The target is an ACT domain-containing protein from Hyphomicrobiales, and the sequence here may be just one domain of it.

Target sequence: MTNLAQPFVLTLTCDDRAGIVAAVTSQLHVLDTNIVESNQYWDRATNCFFMRIAFTPSGETSADRIERGLAPVLGQFEMQGRLIDCRKVTS

The site is mostly helical. On the target, it combines nonpolar residues (A23, V30, L31, A71, P72, V73, F77) with glycines G69 and G75, polar Q27 and Q76, basic R65 and R68, and an acidic loop residue, D32. The binder is a 115-residue nanobody, numbered sequentially along its chain, with binding loops CDR1, CDR2 and CDR3.

Starting design: QVQLQESGGGLVQPGGSLRLSCAASGSIGPLAVMGWYRQPPGKQREWVATININGITGYADSVKGRFAISRDNAKNTVYLQMNDLKPEDTAVYYCNAISRRIDSWGQGTQVTVSS

Here is the predicted structure of the unmutated complex.
């Protein structure tokens, strides 16, 4: 981990369903990314699932490519997602 | 260096069907995600359907129940069966393929739904 790129951060929300974490993480793997941090949370009052994943790509990529690669999983679970490219986020 | 070759577009009457095909060449390994996007006249390109290597599919709400995406991983080919076509389905349809460091687009095929 000596050459860490700044991460992408993906946040997801949807109704809770079985298999969300596995599907999302498997898809990130095939897009050649390394997960750095993963947090999940289920709001029982609303039955909403929230997930935040920080990950780094193994090579050059764009947020748009990552979003298009995630589209099947986002569509399957009817998720709302936000991807932030932390390499480009500066104050 | 993946090249995408699209086919199957054309002119069709409302209620008709078309099947789009997109074959990927120049890559040996399976592609992680293949899919279809479309650009209606005067509008931004929009997602239609995608399928990953495991057969998980996603569809835009406007096409659910009418369109079916499938893939042949051995041929790196994706298909879009379009049924019950409507005038609002008129667009240039683009194939996209994504894998590790690959992000390739086809040149697009015109689908026109008109009397």
């Amino acid at each position: 981990m000596t050459n860490l790129a700044q991460p992408f951060v993906l946040t997801l929300t949807c109704d809770d369903r079985a298999g969300i974490v596995a599907a999302v993480t498997s898809q990130l793997h095939v897009l050649d990314t390394n997960i750095v941090e993963s947090n999940q949370y289920w709001d029982r009052a609303t039955n909403c699932f929230f997930m935040r994943i920080a990950f780094t790509p193994s090579g050059e990529t764009s947020a748009d490519r990552i979003e298009r690669g995630l589209a099947p999983v986002l569509g399957q679970f009817e998720m709302q997602g936000r991807l932030i490219d932390c390499r480009k986020v500066t104050s | 260096q993946v090249q995408l070759q699209e086919s199957g577009g054309g002119l069709v009457q409302p209620g008709g069907s078309l099947r789009l095909s997109c074959a990927a060449s120049g890559s040996i390994g399976p592609l992680a995600v293949m899919g279809w996007y479309r650009q209606p006249p005067g509008k931004q390109r929009e997602w239609v359907a995608t399928i990953n290597i495991n057969g998980i599919t996603g569809y835009a709400d406007s096409v659910k129940g009418r369109f079916a995406i499938s893939r042949d991983n051995a041929k790196n080919t994706v298909y879009l069966q379009m049924n019950d076509l409507k005038p609002e389905d008129t667009a240039v349809y683009y194939c996209n393929a994504i894998s590790r460091r690959i992000d390739s687009w086809g040149q697009g095929t015109q689908v026109t739904v008109s009397s």

All structures and outcomes here are computed rather than measured, so every statement about binding is a prediction drawn from a modeled interface. Each trial alters the current lead, initially the starting design, which the model cannot place confidently on the target.

## Trial 1

Q: What happens with N52E in CDR2 and I98S in CDR3?

A: The design ranks worse. It gains a negative charge and loses a hydrophobic side chain, but neither version has a reliable pose to show why that matters.

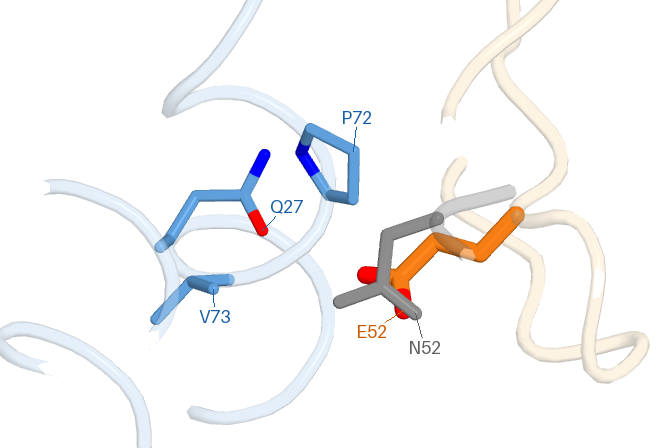
N52E near target Q27, P72 and V73, with the old side chain gray, the new one orange and target residues blue. Each close-up shows one of several predicted models, with close polar atoms joined by dashes; the description keeps to bonds found in a majority of the models.

## Trial 2

Q: How do G58S in CDR2 and I98Y and I102V in CDR3 fare together?

A: Computed binding goes down. Placement stays uncertain, so we cannot separate the added hydroxyl, the aromatic ring and the shortened side chain.

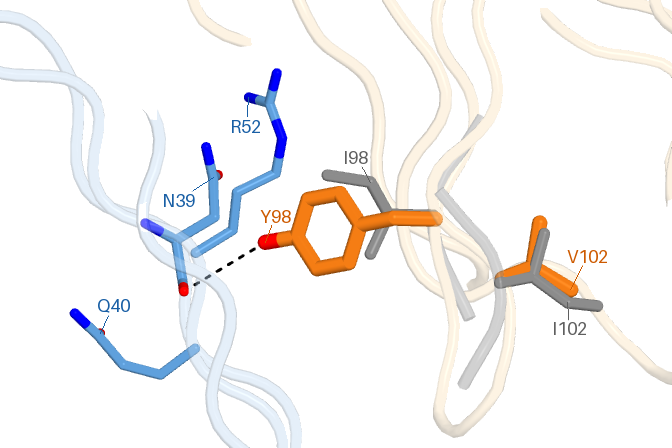
I98Y and I102V near target N39, Q40 and R52, with the old binder laid onto the new pose.

## Trial 3

Q: What does T57V in CDR2 do alone?

A: The ranking is about the same. Valine swaps threonine's hydroxyl for a methyl group, and the binder still has no settled position. The starting design remains the current lead.

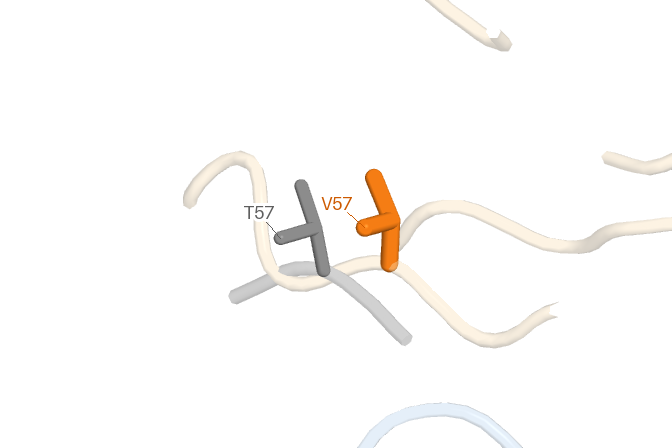
T57V, with no target residue close enough to draw.

## Trial 4

Q: What about V33Y in CDR1, T57Q in CDR2 and I102Y in CDR3?

A: Predicted affinity is lower. All three side chains grow, but without a trustworthy pose we cannot identify a clash.

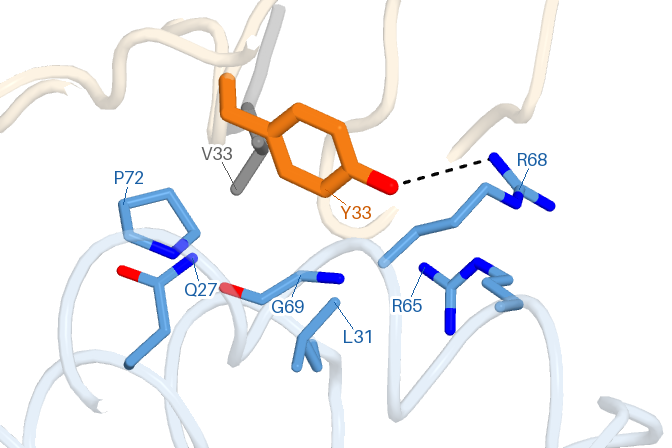
V33Y near target Q27, L31, R65, R68, G69 and P72.

## Trial 5

Q: What follows from A32W in CDR1 with T50K and N52K in CDR2?

A: This combination ranks worse. It adds a large ring and two positive charges, and the pose remains too uncertain to explain the decline.

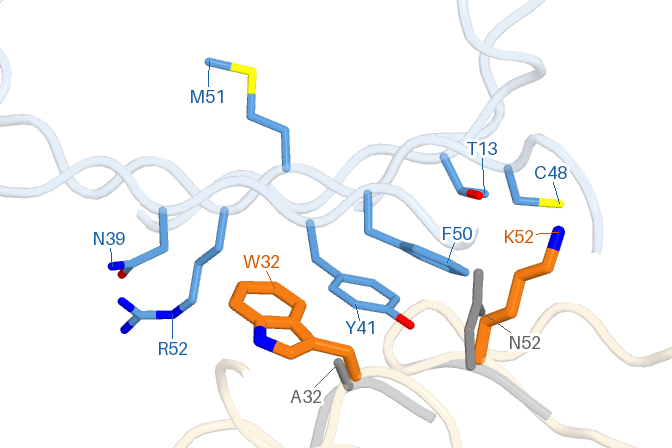
A32W and N52K near target N39, Y41, F50 and R52, with the old binder laid onto the new pose.

## Trial 6

Q: How does the binder respond to G58I and I98D?

A: Computed binding falls. CDR2 gains bulk and CDR3 gains an acid, again with no dependable contacts to interpret.

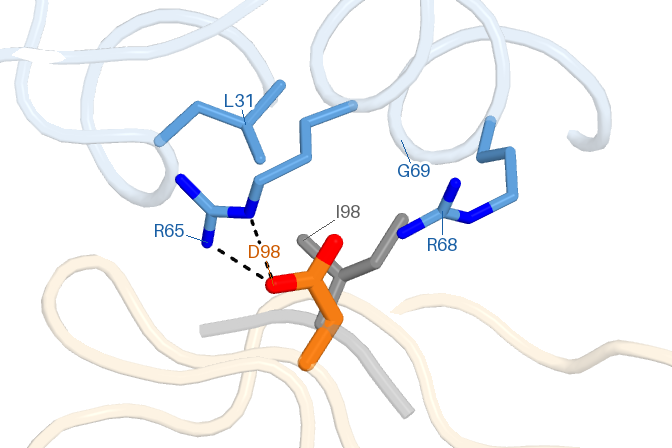
I98D near target L31, R65, R68 and G69.

## Trial 7

Q: What do I28S in CDR1, T57V in CDR2 and R100P in CDR3 do together?

A: The design ranks better and becomes the current lead, carrying all three substitutions. A confident pose now appears. Binder P100 rests against target D32, V57 grazes target P72, G75 and Q76, and S28 makes no steady contact.

Proline may stiffen CDR3, and losing arginine removes a positive charge near a basic patch. Both are inferences, since this trial isolates no substitution.

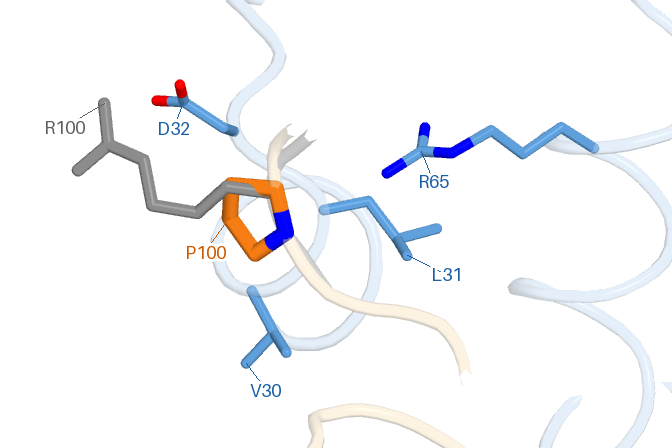
R100P near target V30, L31, D32 and R65.

## Trial 8

Q: What comes of G58K in CDR2 with S99Y in CDR3?

A: Predicted affinity is far lower, and the confident pose is lost. Binder G58 lightly touches target A71, P72, G75 and Q76 in the current lead, while S99 has a backbone hydrogen bond to target R65. Either larger residue could disturb that fit.

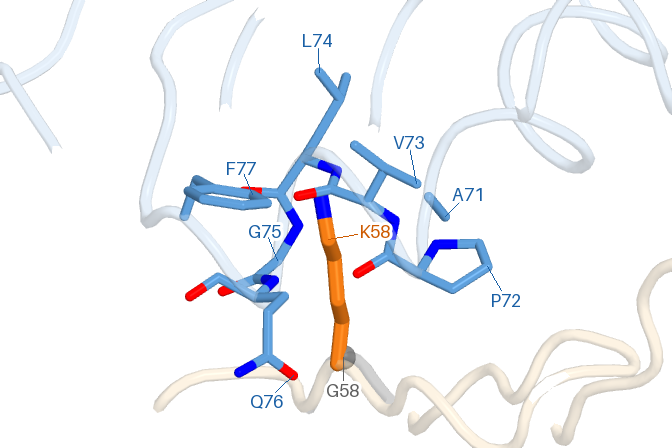
G58K near target A71, P72, G75 and Q76, with the variant laid onto the earlier pose.

## Trial 9

Q: What is the effect of R101N in CDR3?

A: Computed binding is essentially unchanged, and the current lead keeps R101. Its salt bridge to target D32 gives way to asparagine's faint contact with target R65, suggesting that the bridge contributes little overall.

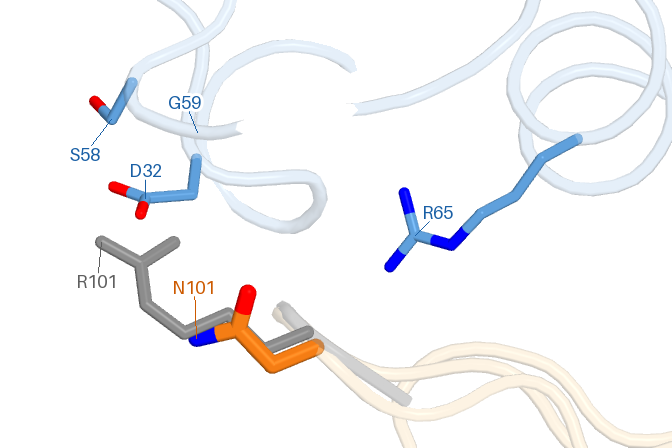
R101N near target D32, S58, G59 and R65.

## Trial 10

Q: And D103H, also in CDR3?

A: It ranks far worse, with no reliable pose. Binder D103 lies against target R65 and forms a salt bridge with target R68. Histidine cannot supply that negative charge, which probably helps anchor the loop between the arginines.

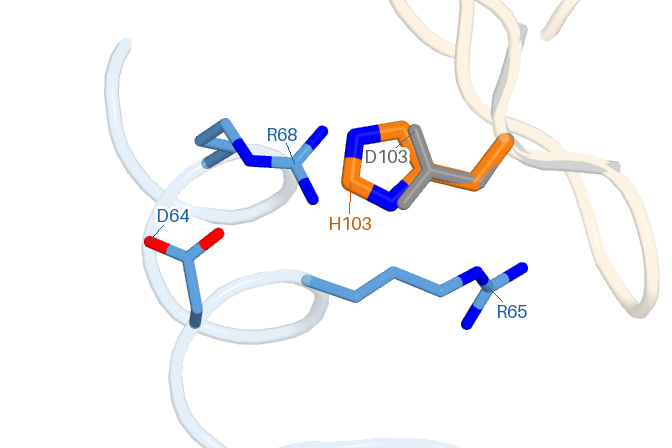
D103H near target D64, R65 and R68, with the variant laid onto the earlier pose.

## Trial 11

Q: What happens when V57T restores the original CDR2 residue?

A: Predicted affinity is lower. Both residues brush target P72, G75 and Q76, and the main contact change is the distant loss of binder R101's salt bridge, which seemed dispensable in trial 9. Valine therefore helps here, though it made no difference in the starting design, and the contacts do not clearly say why.

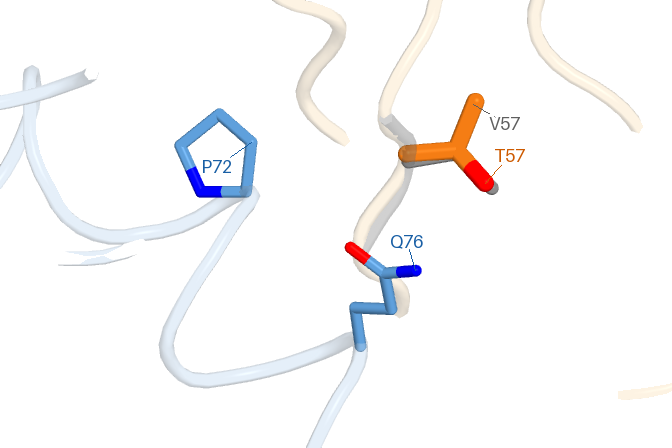
V57T near target P72 and Q76.

## Trial 12

Q: How does I102T in CDR3 fare?

A: Computed binding goes down. The backbone hydrogen bond between binder I102 and target R65 dwindles to a light touch. The smaller, polar threonine may support the loop's shape less well.

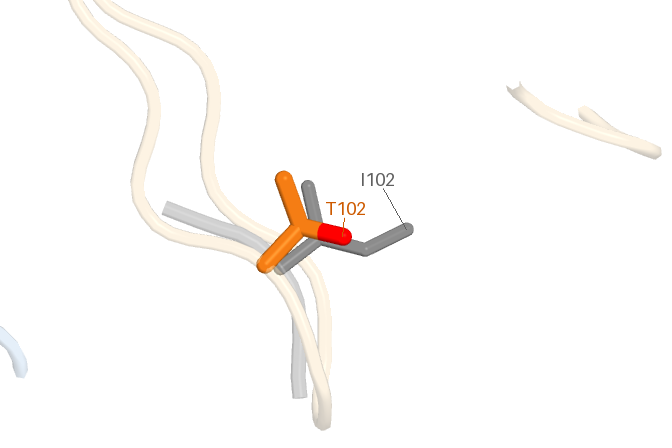
I102T, with no target residue close enough to draw.

## Trial 13

Q: What about I102L at the same position?

A: Leucine also ranks worse. The backbone hydrogen bond to target R65 survives, so the contacts leave this unexplained. Since leucine is similarly hydrophobic, isoleucine's particular shape may matter.

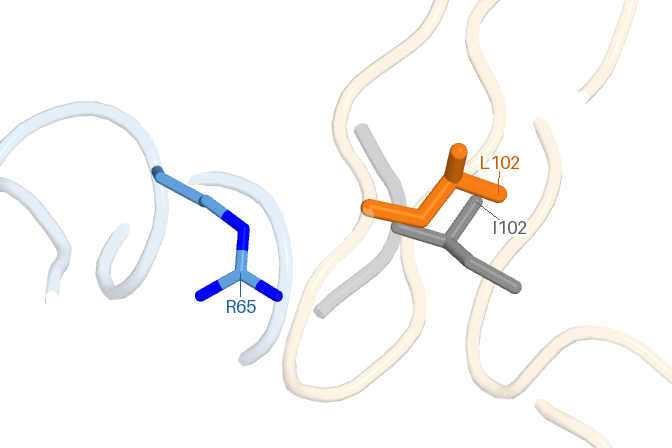
I102L near target R65.

## Trial 14

Q: What do I56Y in CDR2 and S99Y in CDR3 do together?

A: Predicted affinity is higher, and both enter the current lead. Binder Y56 keeps isoleucine's contacts with target P72, V73 and Q76 and reaches A23 and F77, a largely nonpolar patch that plausibly suits a ring. Binder V57 gains a backbone hydrogen bond to target Q76, while binder K64 loses a salt bridge to target E78.

Y99 retains the backbone bond to target R65. Its tolerance here points toward G58K as the likelier problem in trial 8.

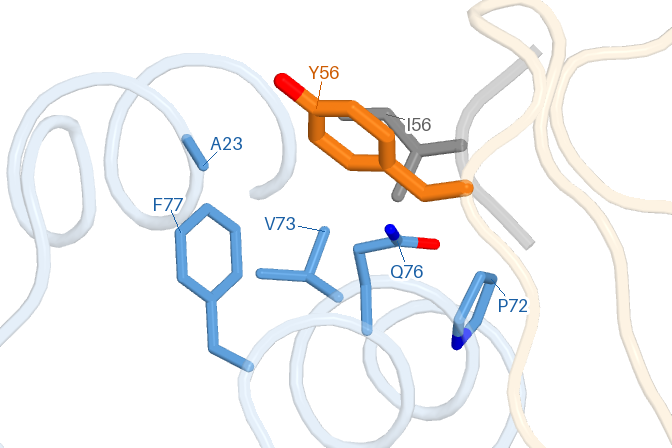
I56Y near target A23, P72, V73, Q76 and F77.

## Trial 15

Q: What does reversing one of those substitutions with Y99S do?

A: The design ranks better and becomes the current lead. The backbone bond to target R65 persists, binder A32 and P100 settle against target V30, and binder R101 trades its salt bridge with target D32 for a backbone hydrogen bond. Serine seems to let the loops seat more closely. With S99 restored, the gain over the trial 7 design belongs to I56Y.

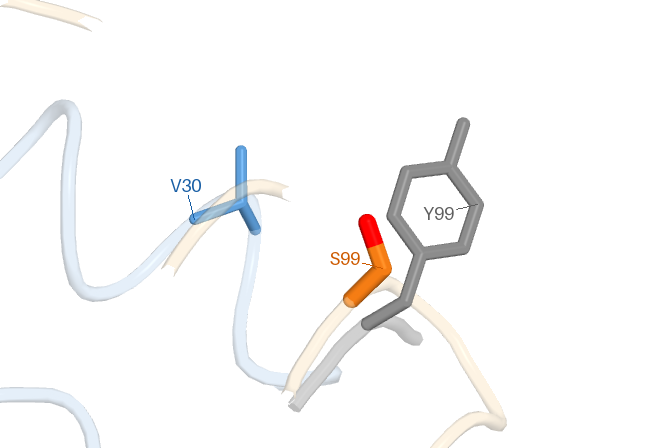
Y99S near target V30.

## Trial 16

Q: How does S99W compare?

A: Computed binding drops. Position 99 keeps its backbone bond to target R65, binder P100 gains one, and binder R101 returns to a salt bridge with target D32. However, R101's backbone bond and the packing of A32 and P100 on target V30 disappear. As with tyrosine, bulk appears to shift the loop.

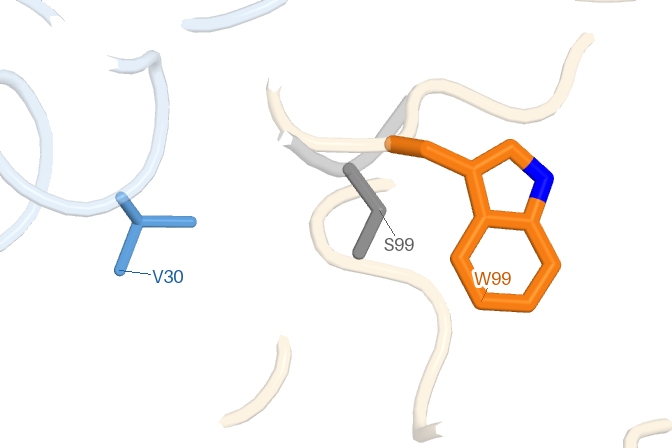
S99W near target V30.

## Trial 17

Q: What happens with S99R?

A: It ranks far worse. Its own backbone bond to target R65 remains, but binder P100 leaves target V30, and R101 and I102 lose their backbone bonds to target D32 and R65, respectively. Positive charge near R65 may compound the cost of size.

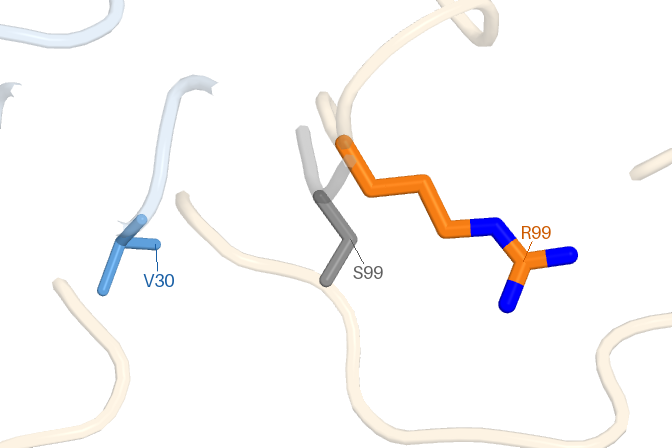
S99R near target V30.

## Trial 18

Q: What is the result of T50V in CDR2 with I98K in CDR3?

A: Predicted affinity is much lower, and the binder can no longer be placed confidently. In the current lead, T50 sits against target P72 and I98 against target R65 and R68. Lysine could be repelled by those arginines, though losing threonine's hydroxyl may also matter.

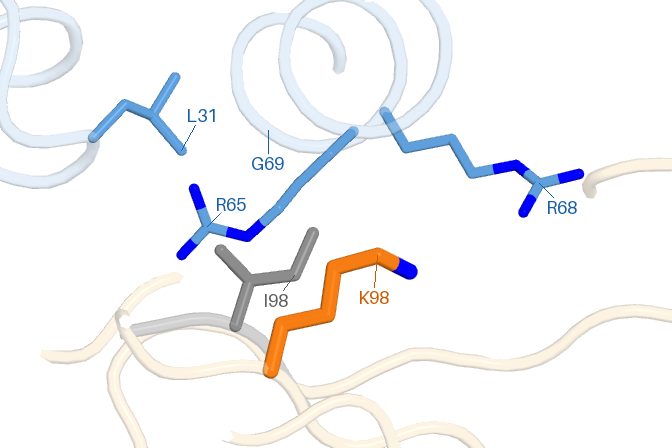
I98K near target L31, R65, R68 and G69.

## Trial 19

Q: How do G58A in CDR2 and I102K in CDR3 fare?

A: The pair ranks worse. Binder A58 skims target A71, P72 and G75 as glycine does, but K102 loses the backbone bond to target R65. So does binder S99, while binder A32 and W47 leave target V30 and A71, respectively. New P100 packing on target L31 and D32, and a D103 salt bridge to R65, evidently do not compensate. Neither substitution is isolated.

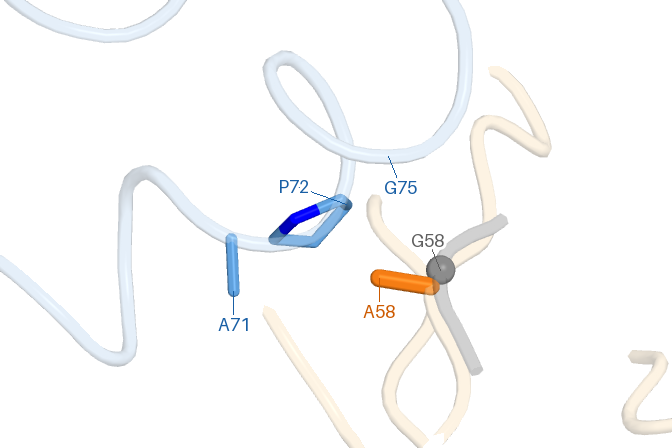
G58A near target A71, P72 and G75.

## What this target wants

The best design comes from trial 15 and carries I28S, I56Y, T57V and R100P. It ranks far better than the start and has a confident predicted interface.

Final design: QVQLQESGGGLVQPGGSLRLSCAASGSSGPLAVMGWYRQPPGKQREWVATININGYVGYADSVKGRFAISRDNAKNTVYLQMNDLKPEDTAVYYCNAISPRIDSWGQGTQVTVSS

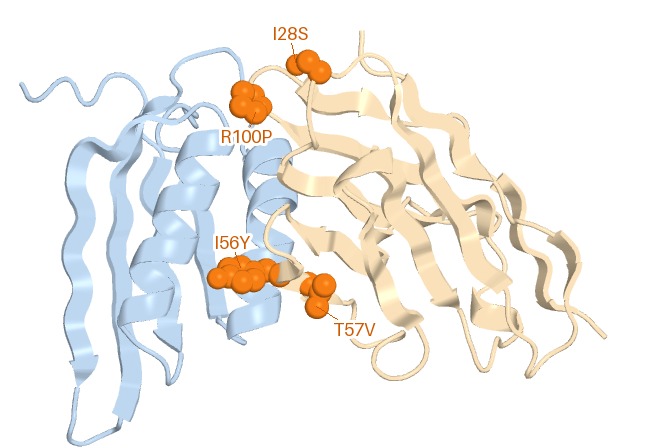
The final complex, with the target pale blue, the binder pale orange and side chains that differ from the start as orange spheres.

Around target P72, the predictions favor an aromatic residue at binder position 56, reaching Q76 and F77, and valine at 57, whose backbone bonds to Q76. Binder V33, T50 and N52 also cover P72, with N52 hydrogen bonding to target Q27 and framework W47 resting on target A71.

At target R65 and R68, they favor acidic D103 in the binder, hydrophobic I98, small S99 and isoleucine at 102. Binder N96 hydrogen bonds to R68, and framework Y37 and W105 lie against it. Binder P100 and A32 cover target V30, while position 101 tolerates losing its charge.

The predictions argue against bulk at binder position 99, replacing I102 and removing the acid at 103. Less certainly, because they were changed only in combinations, they also favor keeping glycine at 58 and avoiding positive charge at 98.